The target is a head-tail connector protein from a Bacillales phage, or possibly one domain of it. The site combines helical surfaces bearing acidic and aromatic side chains with a neighboring loop and the C-terminal tail. The binder is a nanobody of 124 residues, numbered sequentially rather than by an antibody scheme.

Target sequence: MNLQELKIRLKINDSSQDEKLEVDLEDAISYVQEYCHNDFKEGFPSTVKRAIALIVKSMNENSNVSSQSLGDMSKSFFEGATMKEAHCYLKSYRKARFL

Starting nanobody: EVQLVESGGGVVQPGGSLRLSCAASGFTLDNAFQYWYRQAAGIERELIASIAIIGDTDYVDSVKGRFTISRDNSENTMYLQMNSLRAEDTGLYYCTAKEFLYPGGRYPLSPQYWGQGTLVTVSS

Co-folded model of the target and the binder:
Amino acid sequence: MNLQELKIRLKINDSSQDEKLEVDLEDAISYVQEYCHNDFKEGFPSTVKRAIALIVKSMNENSNVSSQSLGDMSKSFFEGATMKEAHCYLKSYRKARFL
Amino acid sequence: EVQLVESGGGVVQPGGSLRLSCAASGFTLDNAFQYWYRQAAGIERELIASIAIIGDTDYVDSVKGRFTISRDNSENTMYLQMNSLRAEDTGLYYCTAKEFLYPGGRYPLSPQYWGQGTLVTVSS
């Protein structure tokens, strides 16, 4: 999954935030790989790409949190509807086998 | 300062049970992915159980149904309940974690944190 695919899924038409979106995409992919126990080296399924886009969307929803609320921010991020929807798409991709 | 400290290892007969503990400090377990690894003599470390940040658990087939990973967020401690132990379960057991970081609008995962290990010996 690349920046262009992300921008299409999020309906972003300009390049003003491309550097931030690239970093957020990297962080979202890393989270998905860890949660699923799978690097998806053969490519991300479309359902997993949808989850990645939702995670980036959720990161943007929480971008203005101060460091004093870091613990509360973590709970708010993971308990939010956007992250819950992302996890719904990811649960069937968790492997029982670890490599 | 991040620390993971395992305890509860020991010698047990086949079919027996042990409960391993992993006390965490310097971060909160409910903000991390957590794992148990084990290492038998002469073999690479193998991941055997995981608990995700949101609480989902997963196991390798060889321990599924026998081992249960859990955590107590009020004690900041993770556990591995090991039942129906077999000789092939003998090894050094490590708890590990990857913390979800939130520095200034980014969400990276930390490098993997490692405990020192606790020895489990299953012998008749």

All structures and binding effects described here are computed, not measured.

In the starting complex, CDR1 lies against target Tyr31, Glu34 and Tyr35, while CDR2 reaches target Tyr35, His37, Phe78, His87 and Lys91. CDR3 extends toward target Asp27, Met59 and Met73, and the framework touches target Phe98. Each variant is made from the best design so far and compared with it, and its replacements are carried forward only if it does better.

The first variant is A52Q/Y102D, and the predicted verdict is strongly destabilizing for binding. Binder Ala52 normally rests against target Tyr35, and binder Tyr102 against target Leu70 and Met73. With both replaced, the nanobody has no reliable placement. Glutamine may crowd a small space, or aspartate may suit nonpolar neighbors poorly, but the effects cannot be separated.

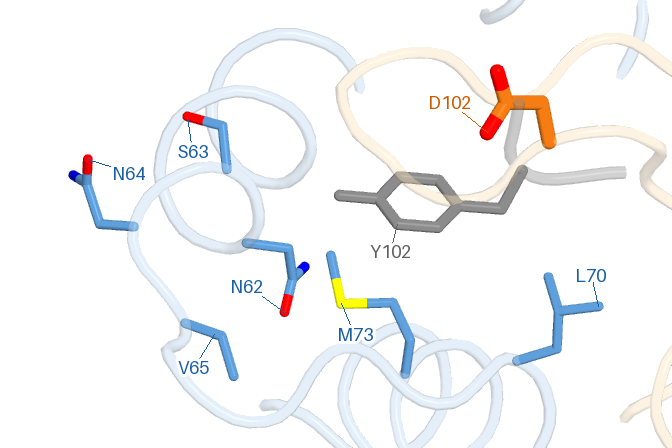
Y102D near target Leu70 and Met73, with the old side chain gray, the new one orange and target residues blue. The close-ups each come from a single predicted structure, whose polar contacts are dashed; the text follows the consensus of the predictions, so the two can differ.

Y35P pushes predicted binding sharply downward. The binder's own Tyr35, in CDR1, lies against target Glu34 and hydrogen-bonds to it, whereas the proline variant yields no trustworthy complex. Proline cannot donate that bond and may also distort the strand that carries it.

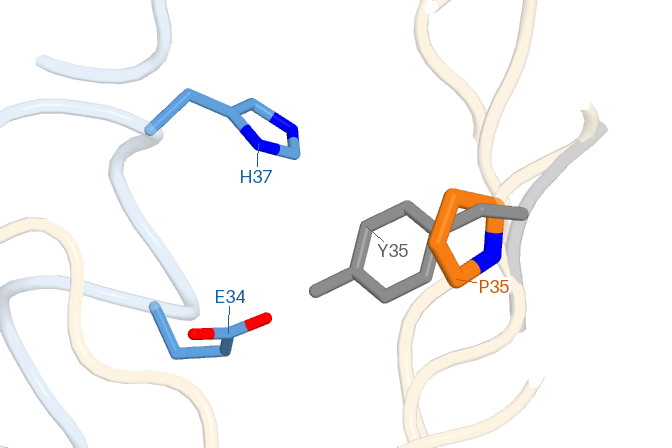
Y35P laid onto the earlier design's pose, beside target Glu34 and His37.

P103W is predicted to be beneficial for binding relative to the starting design, and it is carried forward. Neither proline nor tryptophan at this CDR3 position keeps a consistent contact with the target at this stage, but binder Arg106 gains a salt bridge to target Glu26. The benefit may therefore be indirect, arising from a change in how the loop sits.

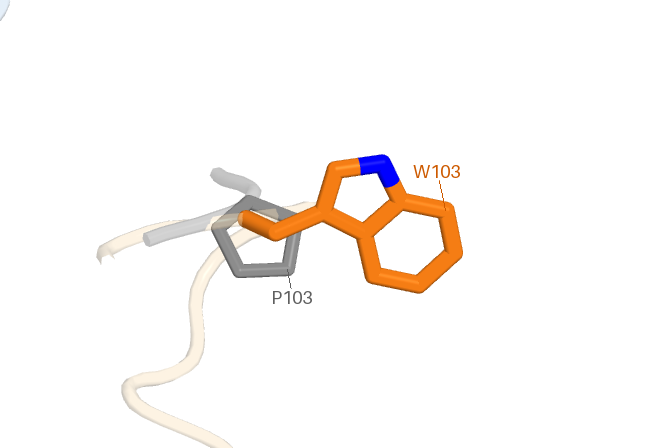
P103W, with no target residue close enough to be drawn.

For the binder carrying Y35W, modelled association is strongly disfavored relative to the best design so far. Binder Tyr35 hydrogen-bonds to target Glu34, and with tryptophan there is no dependable binding geometry. An aromatic ring alone is apparently insufficient. Taken with the proline result, this suggests that the position needs tyrosine's hydroxyl, its shape, or both.

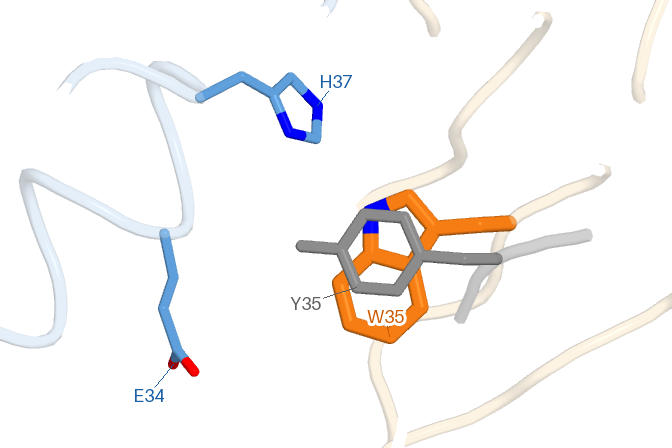
Y35W beside target Glu34 and His37.

With N31E/I54Y in place, the binder is predicted to underperform the best design so far by a wide margin. Binder Asn31 hydrogen-bonds to target Ser74, which glutamate only grazes. At binder position 54, tyrosine keeps isoleucine's contacts with target Phe78 and His87 and bonds to the Phe78 backbone, but leaves target Tyr35. The whole nanobody shifts, bringing more framework against target Phe98 and Leu99, yet these additions evidently do not compensate.

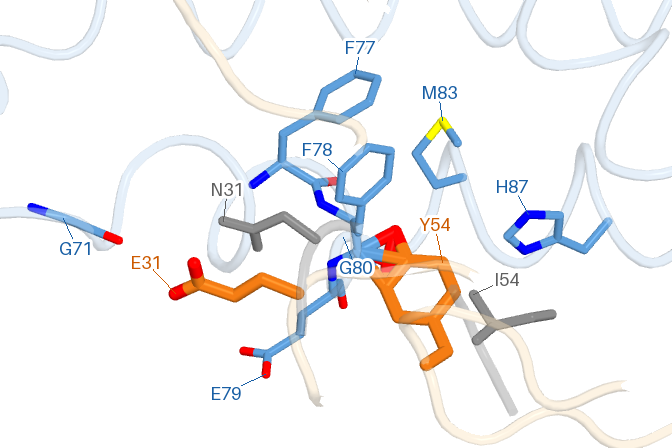
N31E/I54Y with target Gly71, Phe78, Met83 and His87.

Relative to the best design so far, I54F makes the nanobody a poorer predicted binder. The CDR2 phenylalanine retains target Phe78 and His87 and adds Glu79 and Met83, but gives up target Tyr35. Binder Asn31 also loses its hydrogen bond to target Ser74. In this setting, accommodating the ring seems to cost more than its wider reach returns.

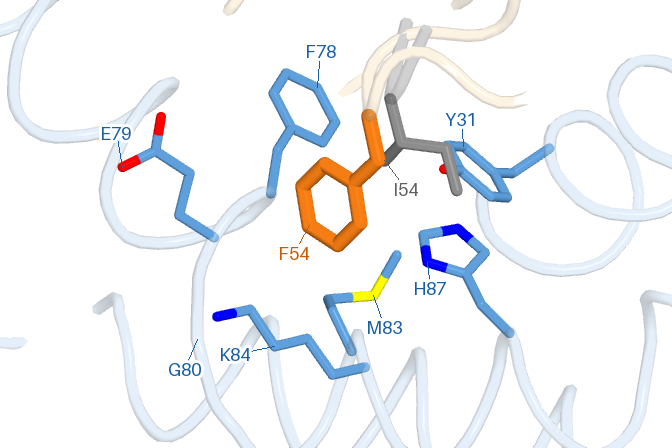
I54F among target Phe78, Glu79, Met83 and His87.

For D56Y, the computed verdict is strongly destabilizing. Binder Asp56 in CDR2 hydrogen-bonds to target Tyr35, forms a salt bridge with target Lys91 and touches target Arg94. The tyrosine variant cannot be placed with confidence, plausibly because a bulky neutral ring is a poor substitute for a compact carboxylate among donors and positive charges.

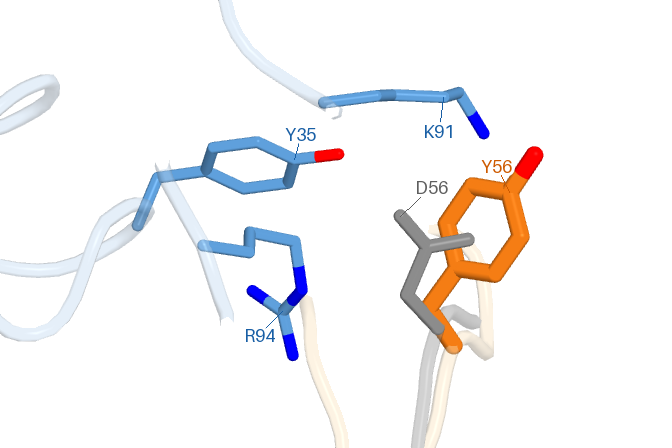
D56Y laid onto the earlier design's pose, with target Tyr35, Lys91 and Arg94.

On its own, I54Y pushes predicted binding steeply downward. The tyrosine still meets target Phe78 and His87 but lacks isoleucine's contact with target Tyr35. This replacement is thus harmful even without N31E, perhaps because a long ring with a polar tip fits poorly where a branched hydrocarbon sits comfortably.

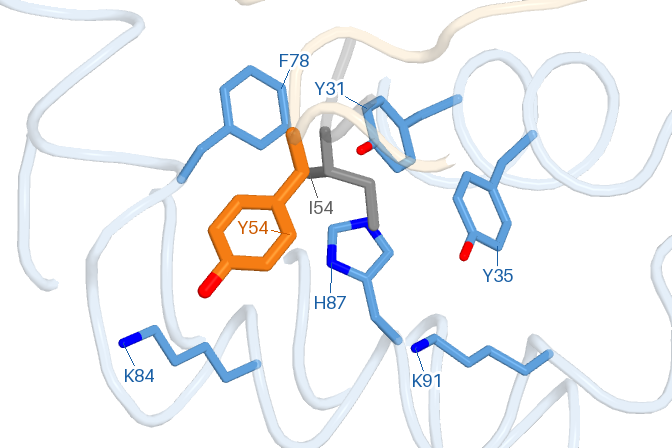
I54Y among target Tyr35, Phe78 and His87.

D58N/Y102W is expected to be roughly neutral for binding, and it is not kept. Binder Asp58 forms a salt bridge with target Arg94, whereas asparagine merely brushes that region. Binder Tyr102, which by now only skims target Gln68, gives way to a tryptophan lying against target Leu70, Met73 and Phe77, while binder Tyr107 loses Phe77. Gains and losses may cancel, although neither replacement is tested alone.

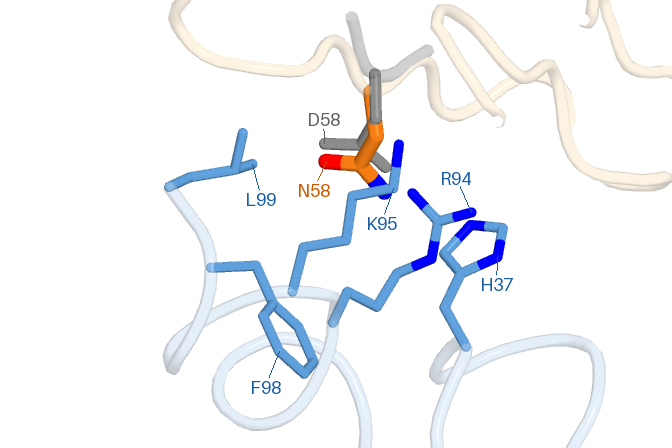
D58N near target His37, Arg94 and Lys95.

When the binder carries I53R, predicted association is heavily disfavored. Both isoleucine and arginine at this CDR2 position lean on target Phe78, so the contacts do not explain the loss.

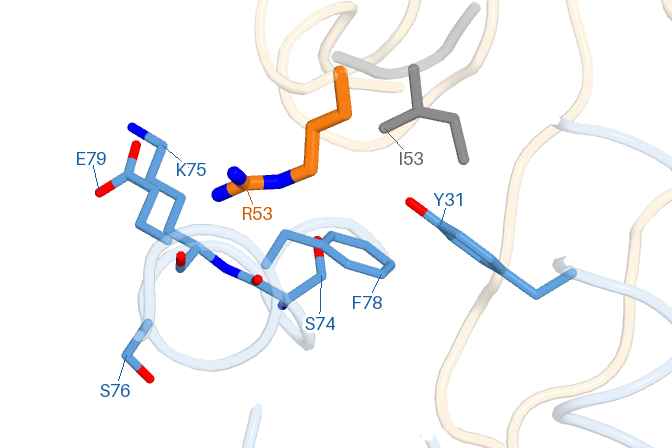
I53R near target Lys75, Phe78 and Glu79.

With D58F/Y59F in place, the binder is predicted to outperform the best design so far, and both CDR2 replacements join P103W. Binder Phe58 trades the salt bridge to target Arg94 for packing against target His37, Arg94, Lys95 and Ala96. Binder position 59, previously in faint contact with target Phe98, now has no lasting partner.

The framework also engages the target's tail: binder Tyr37 meets Leu99, binder Glu44 meets Phe98, and binder Arg45 forms a backbone-to-backbone hydrogen bond with Leu99. A ring can lie along the aliphatic stems of arginine and lysine, which may help settle the tail, but the credit belongs to the pair of replacements.

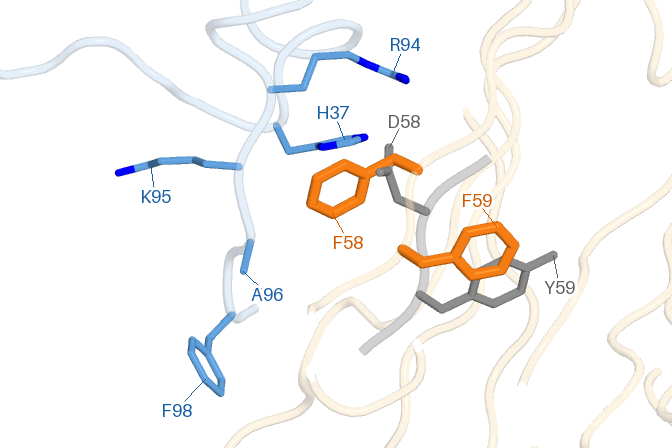
D58F/Y59F with target His37, Arg94, Lys95, Ala96 and Phe98.

F33D/Y102R makes the nanobody a far poorer predicted binder than the best design so far. Binder Phe33 nestles among target Tyr31, Glu34 and Tyr35, while binder Tyr102 touches target Ser67 and Met73. No convincing complex emerges once both rings become charged groups. Aspartate would remove nonpolar surface and could repel target Glu34, though the arginine may contribute too.

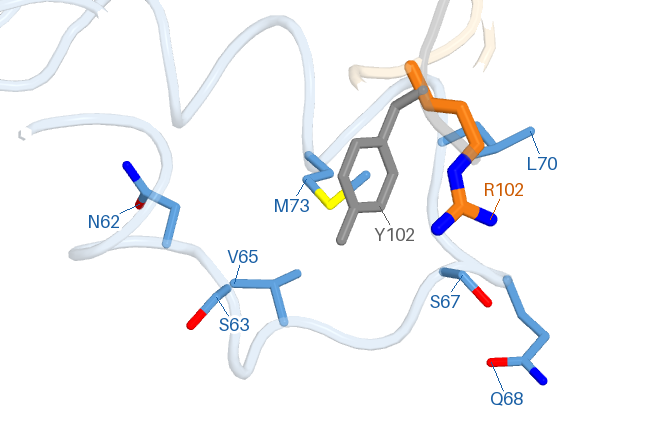
Y102R near target Ser67, Leu70 and Met73.

For Q112E, the computed verdict is about neutral, so glutamine stays. Binder Gln112 in CDR3 scarcely reaches target Leu99, and glutamate holds no regular contact. Binder Tyr35 gains a hydrogen bond to the backbone of target Glu34, without evident benefit. Position 112 appears too peripheral for this added charge to matter.

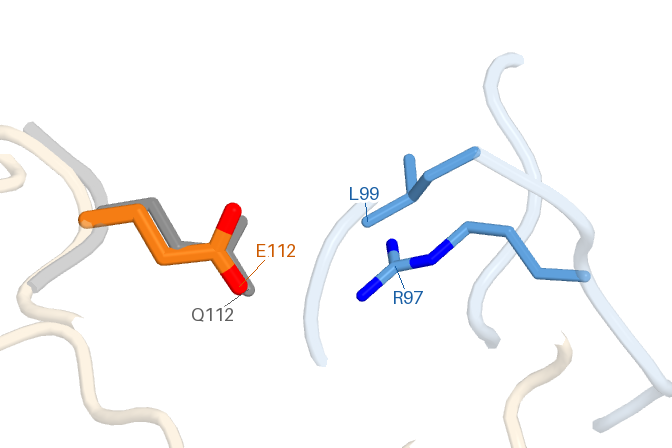
Q112E near target Arg97 and Leu99.

I54F/P108T pushes predicted binding upward, and both replacements are carried forward. Binder Phe54 leaves target Tyr35 and spreads across target Phe77, Phe78, Glu79, Met83 and His87. Binder Pro108 only grazes target Asp27, and threonine has no steady partner. Nearby, however, binder Arg106 and Tyr107 now press against Asp27, and binder Tyr102 reaches target Lys75. Binder Ile53 and Phe100 both release target Phe78.

I54F alone was unfavorable in an earlier design, so context seems to matter. Removing the proline may let CDR3 settle differently, or the intervening D58F/Y59F may change how the ring fits. The gain cannot be assigned to either new residue alone.

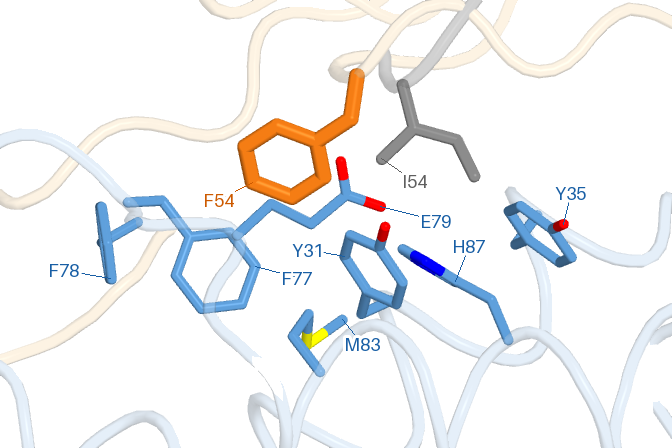
I54F among target Phe77, Phe78, Glu79, Met83 and His87.

S50Y/R106N is expected to be severely detrimental to binding. Binder Ser50 hydrogen-bonds to target His37, while binder Arg106 lies against target Val23 and forms salt bridges with target Glu26 and Asp27. The variant has no well-defined position on the target. Tyrosine may be too large for the serine's space, and asparagine lacks arginine's reach and charge, so either could be responsible.

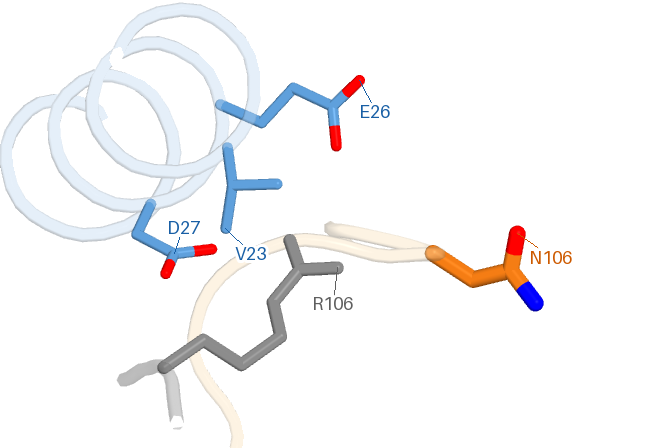
R106N laid onto the earlier design's pose, with target Val23, Glu26 and Asp27.

For the binder carrying F54Y/G104K, modelled association is disfavored relative to the best design so far. Binder Tyr54 keeps target Phe78 and His87 and hydrogen-bonds to the histidine, but loses target Phe77, Glu79 and Met83. Neither glycine nor lysine at binder position 104 stays in touch with the target. Binder Ile53 and Phe100 regain target Phe78, while Phe100 loses target Phe77 and binder Tyr102 loses target Lys75. The result agrees with the other tyrosine variants at position 54, although the lysine could also disturb CDR3.

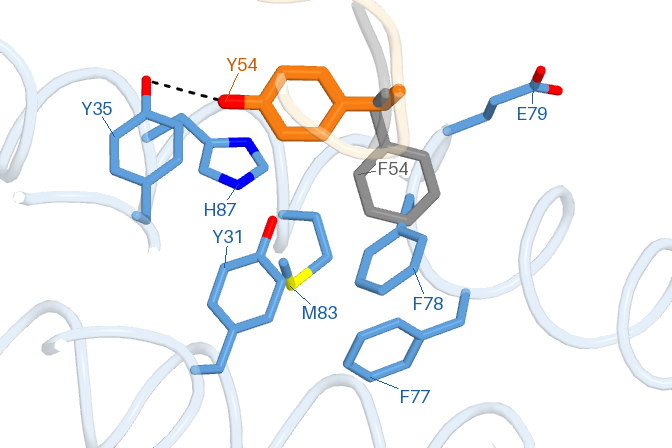
F54Y among target Phe77, Phe78, Met83 and His87.

With S50L/D56E in place, the binder is predicted to fall far short of the best design so far. Binder Ser50 and Asp56 hydrogen-bond to target His37 and Tyr35, respectively, and replacing both leaves no credible bound arrangement. Leucine removes a hydroxyl and adds bulk, while glutamate keeps the charge but moves it outward. Short polar groups may be needed here, though the individual costs are unresolved.

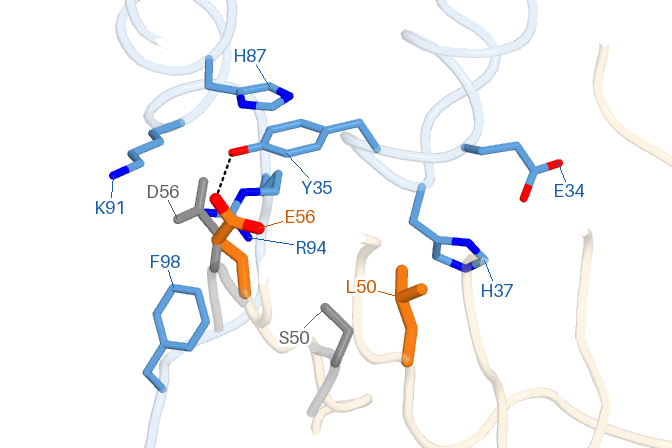
S50L/D56E with target Tyr35, His37, Lys91 and Arg94.

The best design overall carries I54F/D58F/Y59F/P103W/P108T. Its predicted binding is far better than that of the starting nanobody, and its interface is modelled with confidence.

Final nanobody: EVQLVESGGGVVQPGGSLRLSCAASGFTLDNAFQYWYRQAAGIERELIASIAIFGDTFFVDSVKGRFTISRDNSENTMYLQMNSLRAEDTGLYYCTAKEFLYWGGRYTLSPQYWGQGTLVTVSS

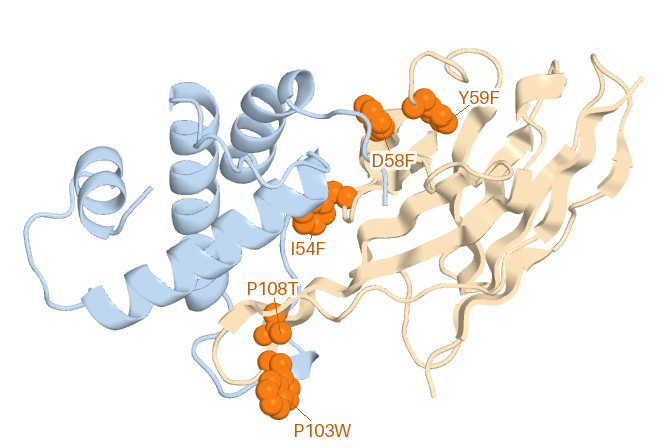
The final complex, with the target pale blue, the binder pale orange and side chains that differ from the start as orange spheres.

Against this target, the predictions favor an aromatic core with well-fitted polar partners. Binder Phe33 covers target Tyr31, Glu34 and Tyr35, while binder Tyr35 and Lys98 offer Glu34 a hydrogen bond and a salt bridge. In CDR2, they favor keeping the compact Ser50, Ala52 and Asp56 beside target Tyr35 and His37, along with isoleucine at position 53. In CDR3, the long cationic Arg106 complements target Glu26 and Asp27, the rings of Phe100 and Tyr107 meet target Phe77, and Trp103 ends up against target Met73.

Phenylalanine is favored at binder position 58 together with Phe59, in an arrangement where framework Arg45 and Leu47 pair with the backbone of the target's tail. At binder position 54 the preference is for a nonpolar side chain, with phenylalanine favored only in the later design that also has Thr108. The predictions argue against tyrosine at binder positions 54 or 56, arginine at 53, and proline or tryptophan at 35. Less directly, because the evidence comes from paired replacements, they discourage added bulk at 50 or 52, an acid at 33, charge at 102 and loss of the positive charge at 106.